The target is an HPt domain-containing protein from the Gammaproteobacteria bacterium RIFCSPLOWO2_02_FULL_56_15, possibly one domain of a longer chain. HPt domains relay phosphate groups in bacterial signalling.

Its sequence: MSNSKIPVTIDIDLEDLIPGFLTNRGKDLGTLRNALECSDFPVMQSIGHSLKGVGGGYGFDRMSEIGAAIENAARIKNVEQLKELIENYSDYLTRVEVRFE

The site is mostly helical. One stretch, around Asp13 to Arg25, mixes acidic residues with leucines and ends in Asn24 and Arg25. A second, from Ser46 to Tyr58, offers small residues, His49, Lys52 and a greasy patch at Val54.

Our binder is a nanobody, and it begins as: QVQLVESGGGLVQAGDSLTLSCAASGRTLSRFTRGWFRQHPGKEREFVASISSSGSSTYYADSVKGRFTISRDDVKNMVYLQMNSLKPEDTAVYYCAAVLSPIGITNPDDYDYWGQGTQVTVSS

Predicted structure:
Amino acid sequence: MSNSKIPVTIDIDLEDLIPGFLTNRGKDLGTLRNALECSDFPVMQSIGHSLKGVGGGYGFDRMSEIGAAIENAARIKNVEQLKELIENYSDYLTRVEVRFE
Amino acid sequence: QVQLVESGGGLVQAGDSLTLSCAASGRTLSRFTRGWFRQHPGKEREFVASISSSGSSTYYADSVKGRFTISRDDVKNMVYLQMNSLKPEDTAVYYCAAVLSPIGITNPDDYDYWGQGTQVTVSS
């Protein structure tokens, strides 16, 4: 089975921020999973909003799309959609490959 | 290296107004959302205000809505916080911060750059 990577090209001037950025994105995944278990929709909505913003700002376009979808699903309390989106986010994080230019 | 430096803090009386400024250097922050946070003695930092990179969207904590106004000047690489009708509970160290995002961000853990803070003290 081919393990398809998702390349993301980032401005070299941002290189010093990327390790912290990605670490925080991994922490967000853990927080999302816990919030889902606790039905804490405000937390999931807040993280979704953050992923939409910082994902878009850094150039992680799929992250931004997933974040927007999580935000919307949390706002309407769509648990089944949130389960799917959080797993999509998990998969995305394992597949993203950062390149600098 | 990016640095943020707050200014304009001080001691004022309840009901007074004060303007905080935040000068950025080392990088133009026009693509960044800019924010203000504050920290009361013994408490964690709390969100005060943010302004999106375009300036089109502003967010405020409920405790400051109608009294505080955030603005930005990307030519001067500045962000401001106009604080009106100050109350003793506004006493805190105020921090400016920046995050690479086109939209407003309220979670301090998402912010990339932080200033060192300026003290605002409001006496009754």

Both chains are numbered sequentially, not by an antibody scheme. In the starting model, the third loop (CDR3) covers much of the second stretch, while Arg27 in the first loop (CDR1) reaches Asp13.

Everything here, structures and binding effects alike, is computed from models; no experiment has tested it.

## Mutant 1: positions 52 and 103

The mutations are Ser52 to Asn, in CDR2, and Ile103 to Phe, in CDR3. Ser52 has no steady target contact. Ile103 packs against the target's His49, Lys52 and Gly53.

Predicted affinity decreases sharply, so the template stays. Phe103 keeps Lys52 and Gly53 but loses His49, and Asn52 still touches nothing steadily. Perhaps the larger aromatic ring suits this spot less well than isoleucine.

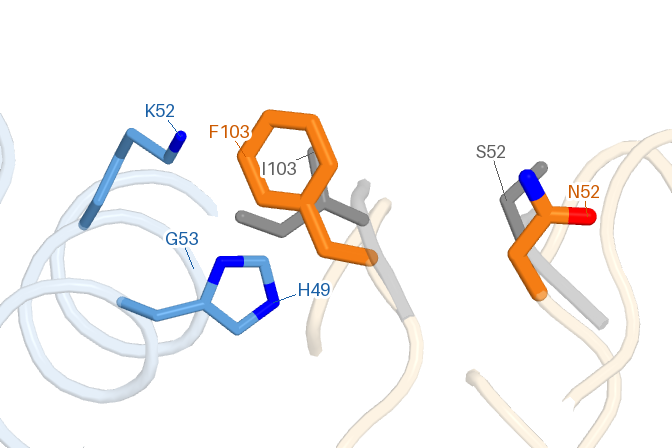
Ile103 to Phe and Ser52 to Asn near the target's His49, Lys52 and Gly53, with old side chains gray, new ones orange and target residues blue. Dashes in these pictures mark polar contacts in a single prediction; some don't hold up in repeat predictions, and the text doesn't count them.

## Mutant 2: positions 99 and 112

Now Val99 to Ile and Asp112 to Glu, both in CDR3. Val99 only grazes the target's Val54. Asp112 packs on Leu17 and hydrogen-bonds to Tyr58.

Again there is a large decrease in predicted affinity, and the template is unchanged. Yet Ile99 now packs properly on Val54, and Glu112 keeps both partners while adding packing on Tyr58. Arg27 gains a salt bridge with Asp16; Ser101 loses Val54. These contacts don't explain the drop.

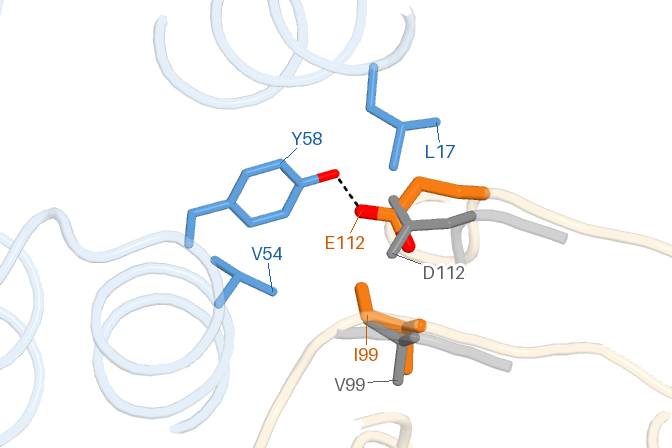
Asp112 to Glu and Val99 to Ile, shown with the target's Leu17, Val54 and Tyr58.

## Mutant 3: positions 101 and 103

Here the mutations are Ser101 to Tyr and Ile103 to Asn. Ser101 is a small residue resting on Gly53 and Val54; Ile103 has the same His49, Lys52 and Gly53 contacts as before.

The template survives, because predicted affinity falls a long way. The model no longer settles on a dependable placement, so there are no new contacts to read. One plausible factor is Asn103, which puts a polar group where a greasy one sat, but Tyr101 changes at the same time.

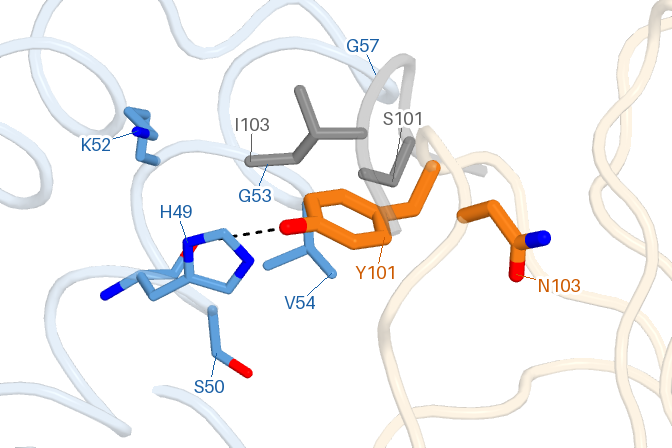
Ser101 to Tyr and Ile103 to Asn, with the target's His49, Ser50, Lys52, Gly53, Val54 and Gly57.

## Mutant 4: positions 101 and 108

Ser101 to Ala comes with Pro108 to Ala. Ser101 still rests on Gly53 and Val54, while Pro108, further along CDR3, has no steady contact.

Predicted affinity decreases, plainly though not drastically, and we keep the template. Ala101 holds the same two neighbours, Ala108 remains free, and Asp110 even gains packing on Val54. The contacts leave this loss unexplained.

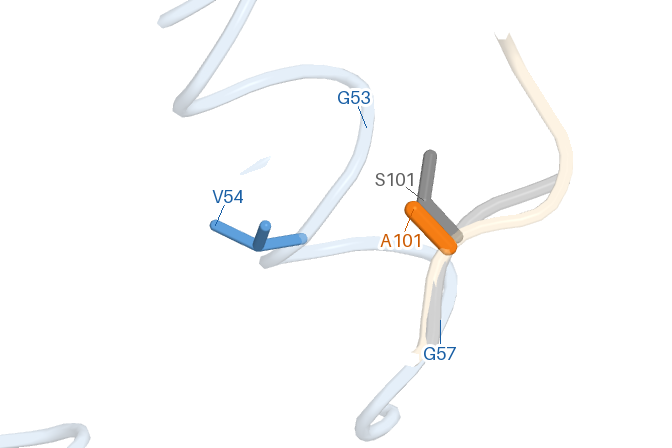
Ser101 to Ala beside the target's Gly53, Val54 and Gly57.

## Mutant 5: positions 110 and 113

The mutations are Asp110 to Gly and Tyr113 to Phe, late in CDR3. Asp110 makes a salt bridge with Arg25 and a hydrogen bond to Ser50, but also sits close to Asp28, which carries the same charge. Tyr113 packs on Leu17.

Predicted affinity increases, and this mutant becomes the template. Gly110 merely grazes Ser50, while Phe113 keeps Leu17. Elsewhere, the backbone of Gln1 hydrogen-bonds to Asp16, and Arg27 gains a salt bridge with Asp16 and packing on Leu17. Ser101 loses Val54, and Asp112 loses Leu17 and Tyr58. Relief from the repulsion at Asp28 may contribute, though the two mutations can't be separated.

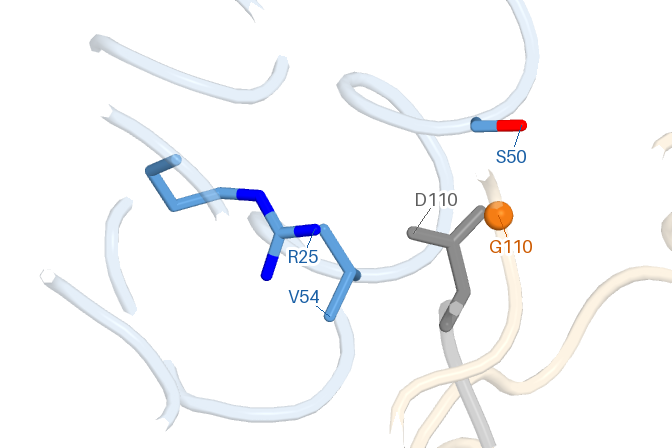
Asp110 to Gly, with the target's Arg25, Ser50 and Val54.

## Mutant 6: positions 101, 107 and 112

Three mutations: Ser101 to Pro, Asn107 to Asp and Asp112 to Gly. In the new template, Ser101 packs on Gly53, Asn107 packs on Ser46 and hydrogen-bonds to Ser46 and Ser50, and Asp112 hydrogen-bonds to Asn24 and forms a salt bridge with Arg25.

Predicted affinity decreases greatly; the template stands. No reliable pose remains. Glycine has no side chain with which to pair with Arg25, a likely part of the problem, but three changes are tangled together.

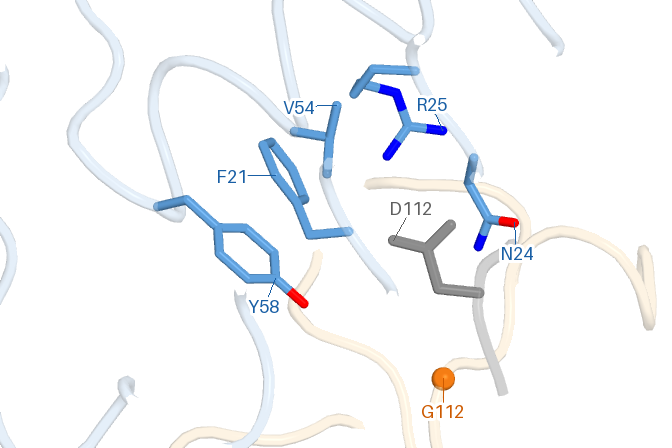
Asp112 to Gly, with the target's Phe21, Asn24, Arg25, Val54 and Tyr58.

## Mutant 7: positions 100 and 113

Leu100 to Ala meets Phe113 to Asp. Leu100 packs on Leu14, Gly57 and Tyr58, bridging the two stretches of the site. Phe113 packs on Leu17.

The result is another large decrease in predicted affinity, with the template retained. The model can't place this binder with confidence. Alanine is much smaller than leucine, so lost greasy cover at position 100 is a reasonable suspicion.

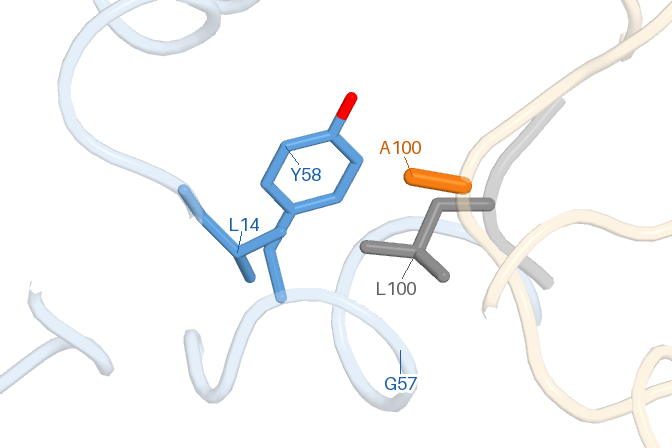
Leu100 to Ala, with the target's Leu14, Gly57 and Tyr58.

## Mutant 8: positions 32 and 102

Phe32 to Pro, in CDR1, joins Pro102 to Leu, in CDR3. Both old residues have only faint contacts: Phe32 with Leu17, Pro102 with Gly53 and Gly57.

Predicted affinity decreases by a wide margin, and the template carries on. Leu102 now packs on Gly57 and Tyr58, with a backbone-to-backbone hydrogen bond to Gly53. Pro32 lightly meets Leu17 and Tyr58. Val2 and Leu29 pack on Leu17, and the backbone of Arg31 hydrogen-bonds to Tyr58. Against that, Gln1 loses Asp16, and Arg27 loses Leu17 and its hydrogen bond to the backbone of Asp13. Those lost polar links may outweigh the added packing.

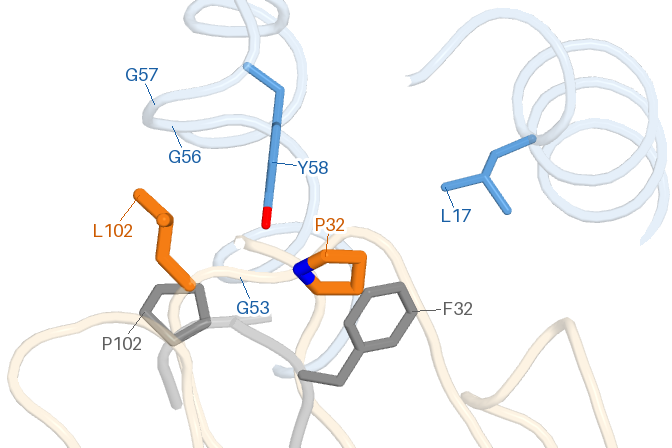
Pro102 to Leu and Phe32 to Pro, with the target's Leu17, Gly53, Gly56, Gly57 and Tyr58.

## Mutant 9: positions 100, 103 and 112

This time Leu100 to Ala, Ile103 to Val and Asp112 to Gly go in together. The old residues cover, in turn, Leu14, Gly57 and Tyr58; then His49, Lys52 and Gly53; then Asn24 and Arg25.

Predicted affinity drops heavily, and the template is kept. No trustworthy pose emerges. Two side chains shrink and a negative charge disappears, which probably weakens the hold, but the shares can't be divided.

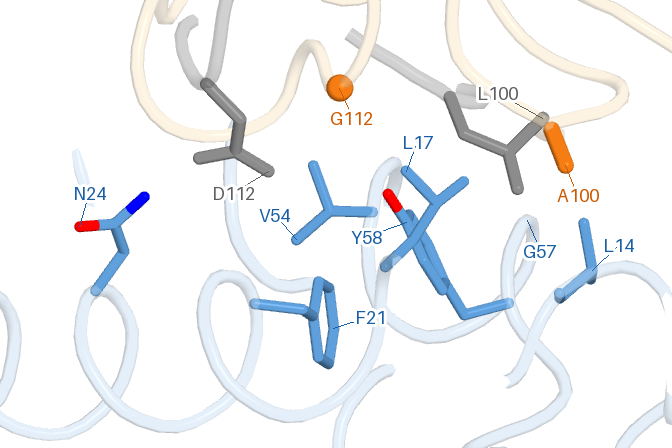
Leu100 to Ala and Asp112 to Gly, with the target's Leu14, Leu17, Phe21, Asn24, Val54, Gly57 and Tyr58.

## Mutant 10: positions 107 and 113

Asn107 to Val is paired with Phe113 to Asp. Asn107 packs on Ser46 and hydrogen-bonds to Ser46 and Ser50; Phe113 lies on Leu17.

Predicted affinity stays about the same, so the template does not change. Val107 still packs on Ser46 without the hydrogen bonds, Asp113 has no steady contact, and Ile103 loses Lys52. Either these lost contacts matter little, or one mutation offsets the other.

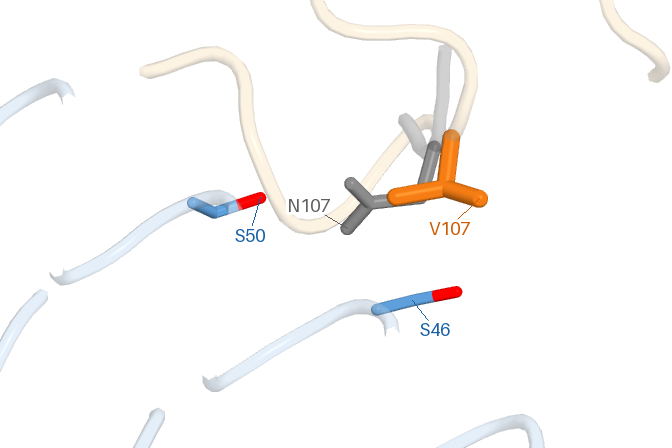
Asn107 to Val, with the target's Ser46 and Ser50.

## Mutant 11: positions 27, 101 and 109

The mutations are Arg27 to Ile, Ser101 to Arg and Asp109 to Glu. Arg27 hydrogen-bonds to the backbone of Asp13, forms a salt bridge with Asp16 and packs on Leu17. Ser101 packs on Gly53, and Asp109 just grazes Arg25 and Asp28.

The template holds its place: predicted affinity decreases severely. The pose becomes unreliable. Isoleucine has no charge to offer Asp16, which may well hurt, although Arg101 and Glu109 could share the blame.

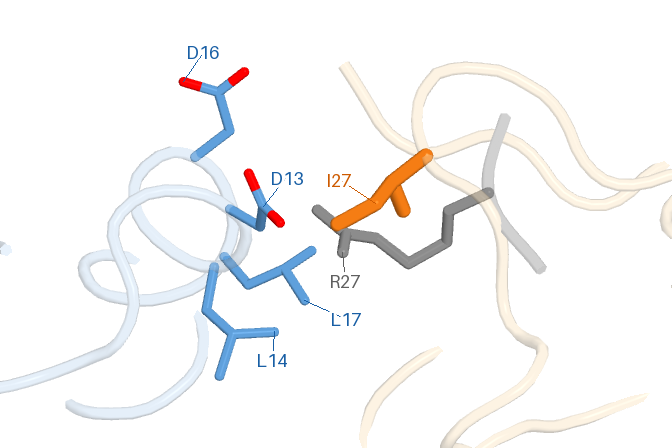
Arg27 to Ile, with the target's Asp13, Leu14, Asp16 and Leu17.

## Mutant 12: positions 52 and 105

Ser52 to Asn returns, now beside Ile105 to His. Ser52 has no steady contact, and Ile105 packs on Ser50.

Predicted affinity increases, giving us a new template. His105 also packs on Ser50, and Asn52 touches nothing steadily. Val99 loses its packing on Val54, and Asn107 its hydrogen bond to Ser50. Nothing in these contacts accounts for the gain.

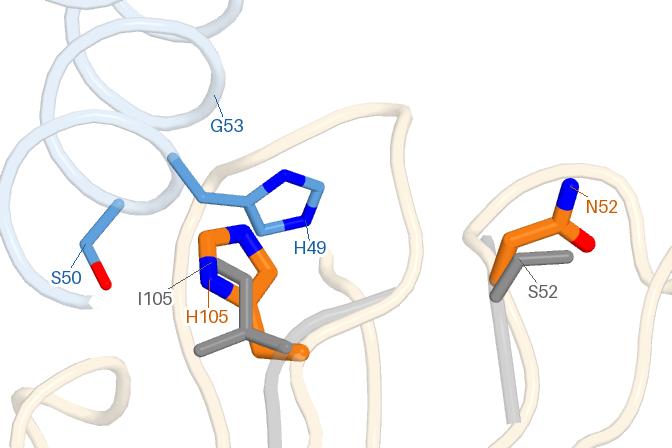
Ile105 to His and Ser52 to Asn, with the target's His49, Ser50 and Gly53.

## Mutant 13: positions 99, 107 and 108

Val99 to Ile, Asn107 to Thr and Pro108 to Ala come together. Val99 grazes Val54, Asn107 packs on and hydrogen-bonds to Ser46, and Pro108 is free of steady contact.

There is an increase in predicted affinity, and the template moves here. Ile99 packs on Val54, and Thr107 keeps the hydrogen bond to Ser46 but not the packing. Asp109 now packs on Ser46 and hydrogen-bonds to it, while His105 shifts from Ser50 to His49. Arg31 loses a hydrogen bond to the backbone of Gly57. Isoleucine's extra greasy surface may help at Val54, but the credit can't be assigned.

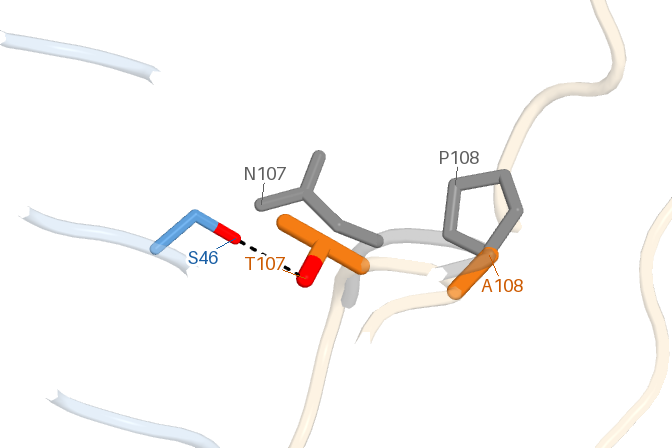
Asn107 to Thr and Pro108 to Ala, with the target's Ser46.

## Mutant 14: positions 31 and 104

Arg31 to Lys, in CDR1, accompanies Gly104 to Thr, in CDR3. Arg31 forms a salt bridge with Asp11, and the backbone of Gly104 hydrogen-bonds to His49.

Predicted affinity decreases markedly, leaving the template alone. Thr104 preserves the backbone bond, but Lys31 has no steady contact despite keeping the positive charge. Ile103 loses Lys52, and Asp109 loses its packing on Ser46. The missing Asp11 salt bridge is one likely cause.

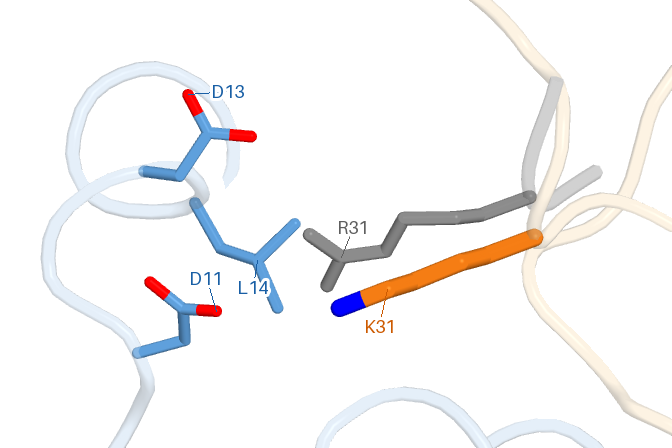
Arg31 to Lys, with the target's Asp11, Asp13 and Leu14.

## Mutant 15: positions 103, 107 and 112

Ile103 to Tyr, Thr107 to Asp and Asp112 to Gly are combined. Ile103 packs on His49, Lys52 and Gly53, Thr107 hydrogen-bonds to Ser46, and Asp112 engages Asn24 and Arg25.

Once more predicted affinity decreases strongly, and the template remains. The modelled pose can't be relied on. Losing the charge that faces Arg25 is again a fair suspicion, not a demonstrated cause.

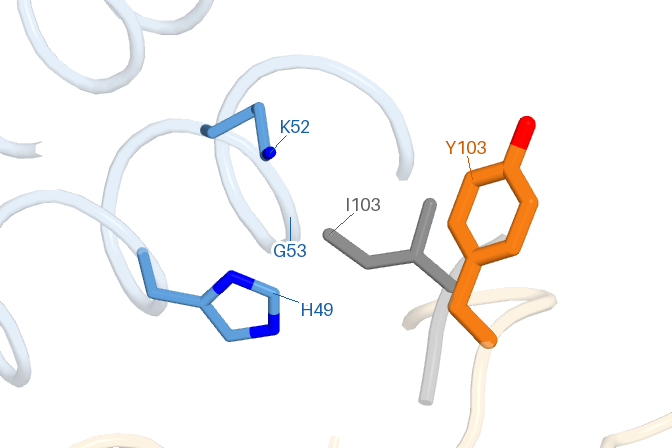
Ile103 to Tyr laid onto the earlier design's pose, with the target's His49, Lys52 and Gly53.

## Mutant 16: positions 101 and 110

Ser101 to Pro is joined by Gly110 to Glu. Ser101 packs on Gly53 and hydrogen-bonds to its backbone; Gly110 lightly meets Arg25, Ser50 and Val54.

Predicted affinity takes a large decrease, so the template stays. Pro101 packs on Gly53 and Val54, and Glu110 packs on and hydrogen-bonds to His49. Arg31 pairs with Asp13, and Phe32 packs on Leu17. But Gln1 loses Asp16, Leu100 loses Gly57, and Ile103 loses His49. Proline also lacks the hydroxyl that serine uses at Gly53, a plausible part of the cost.

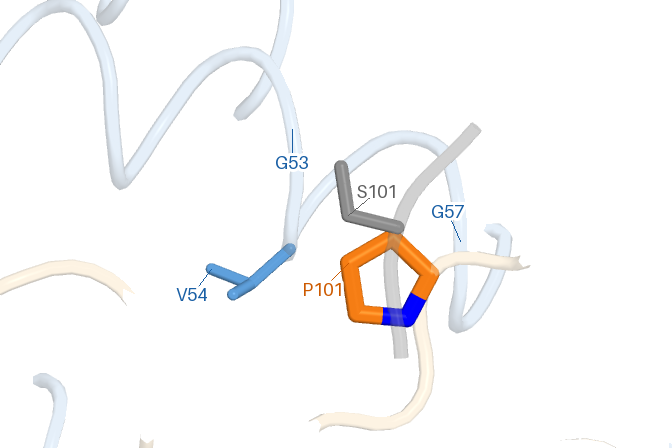
Ser101 to Pro, with the target's Gly53, Val54 and Gly57.

## What this target wants from a binder

The best design overall is Mutant 13, with a large predicted gain in affinity over the start: QVQLVESGGGLVQAGDSLTLSCAASGRTLSRFTRGWFRQHPGKEREFVASINSSGSSTYYADSVKGRFTISRDDVKNMVYLQMNSLKPEDTAVYYCAAILSPIGHTTADGYDFWGQGTQVTVSS

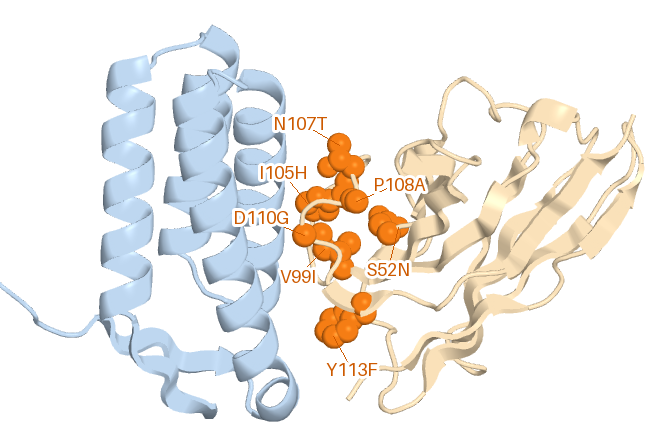
The whole final complex, target pale blue and binder pale orange, with side chains that differ from the start as orange spheres.

The predictions favor a greasy core in CDR3. Leu100 covers Leu14, Gly57 and Tyr58, and both mutants with alanine there lose heavily. Ile103 covers His49, Lys52 and Gly53; Phe, Asn, Val and Tyr all appear only in losing mutants. Each of these came with other mutations, so the case is strong but not isolated. Ile99 looks suitable against Val54, though it features in one loss and one gain.

Around that core, charge should match charge. Arginine at 27 and 31 faces Asp16 and Asp11, and even lysine at 31 fares badly in its one pairing. Asp112 faces Arg25 and Asn24; glycine there always accompanies a large loss, and glutamate does too, despite keeping good contacts.

Position 101 favors a small serine near Gly53: Tyr, Ala, Pro and Arg all sit in losing mutants. Position 107 seems to suit a residue that can hydrogen-bond to Ser46, such as threonine, though valine is tolerated in one pairing. Position 110 seems better without a negative charge. Position 113 is looser, since aspartate replaces phenylalanine once without a predicted cost.

So the predictions favor keeping the greasy core and the matched charges, and avoiding bulk at 101. Gentler changes at 52, 105 and 108 can accompany gains, even where the contacts don't say why.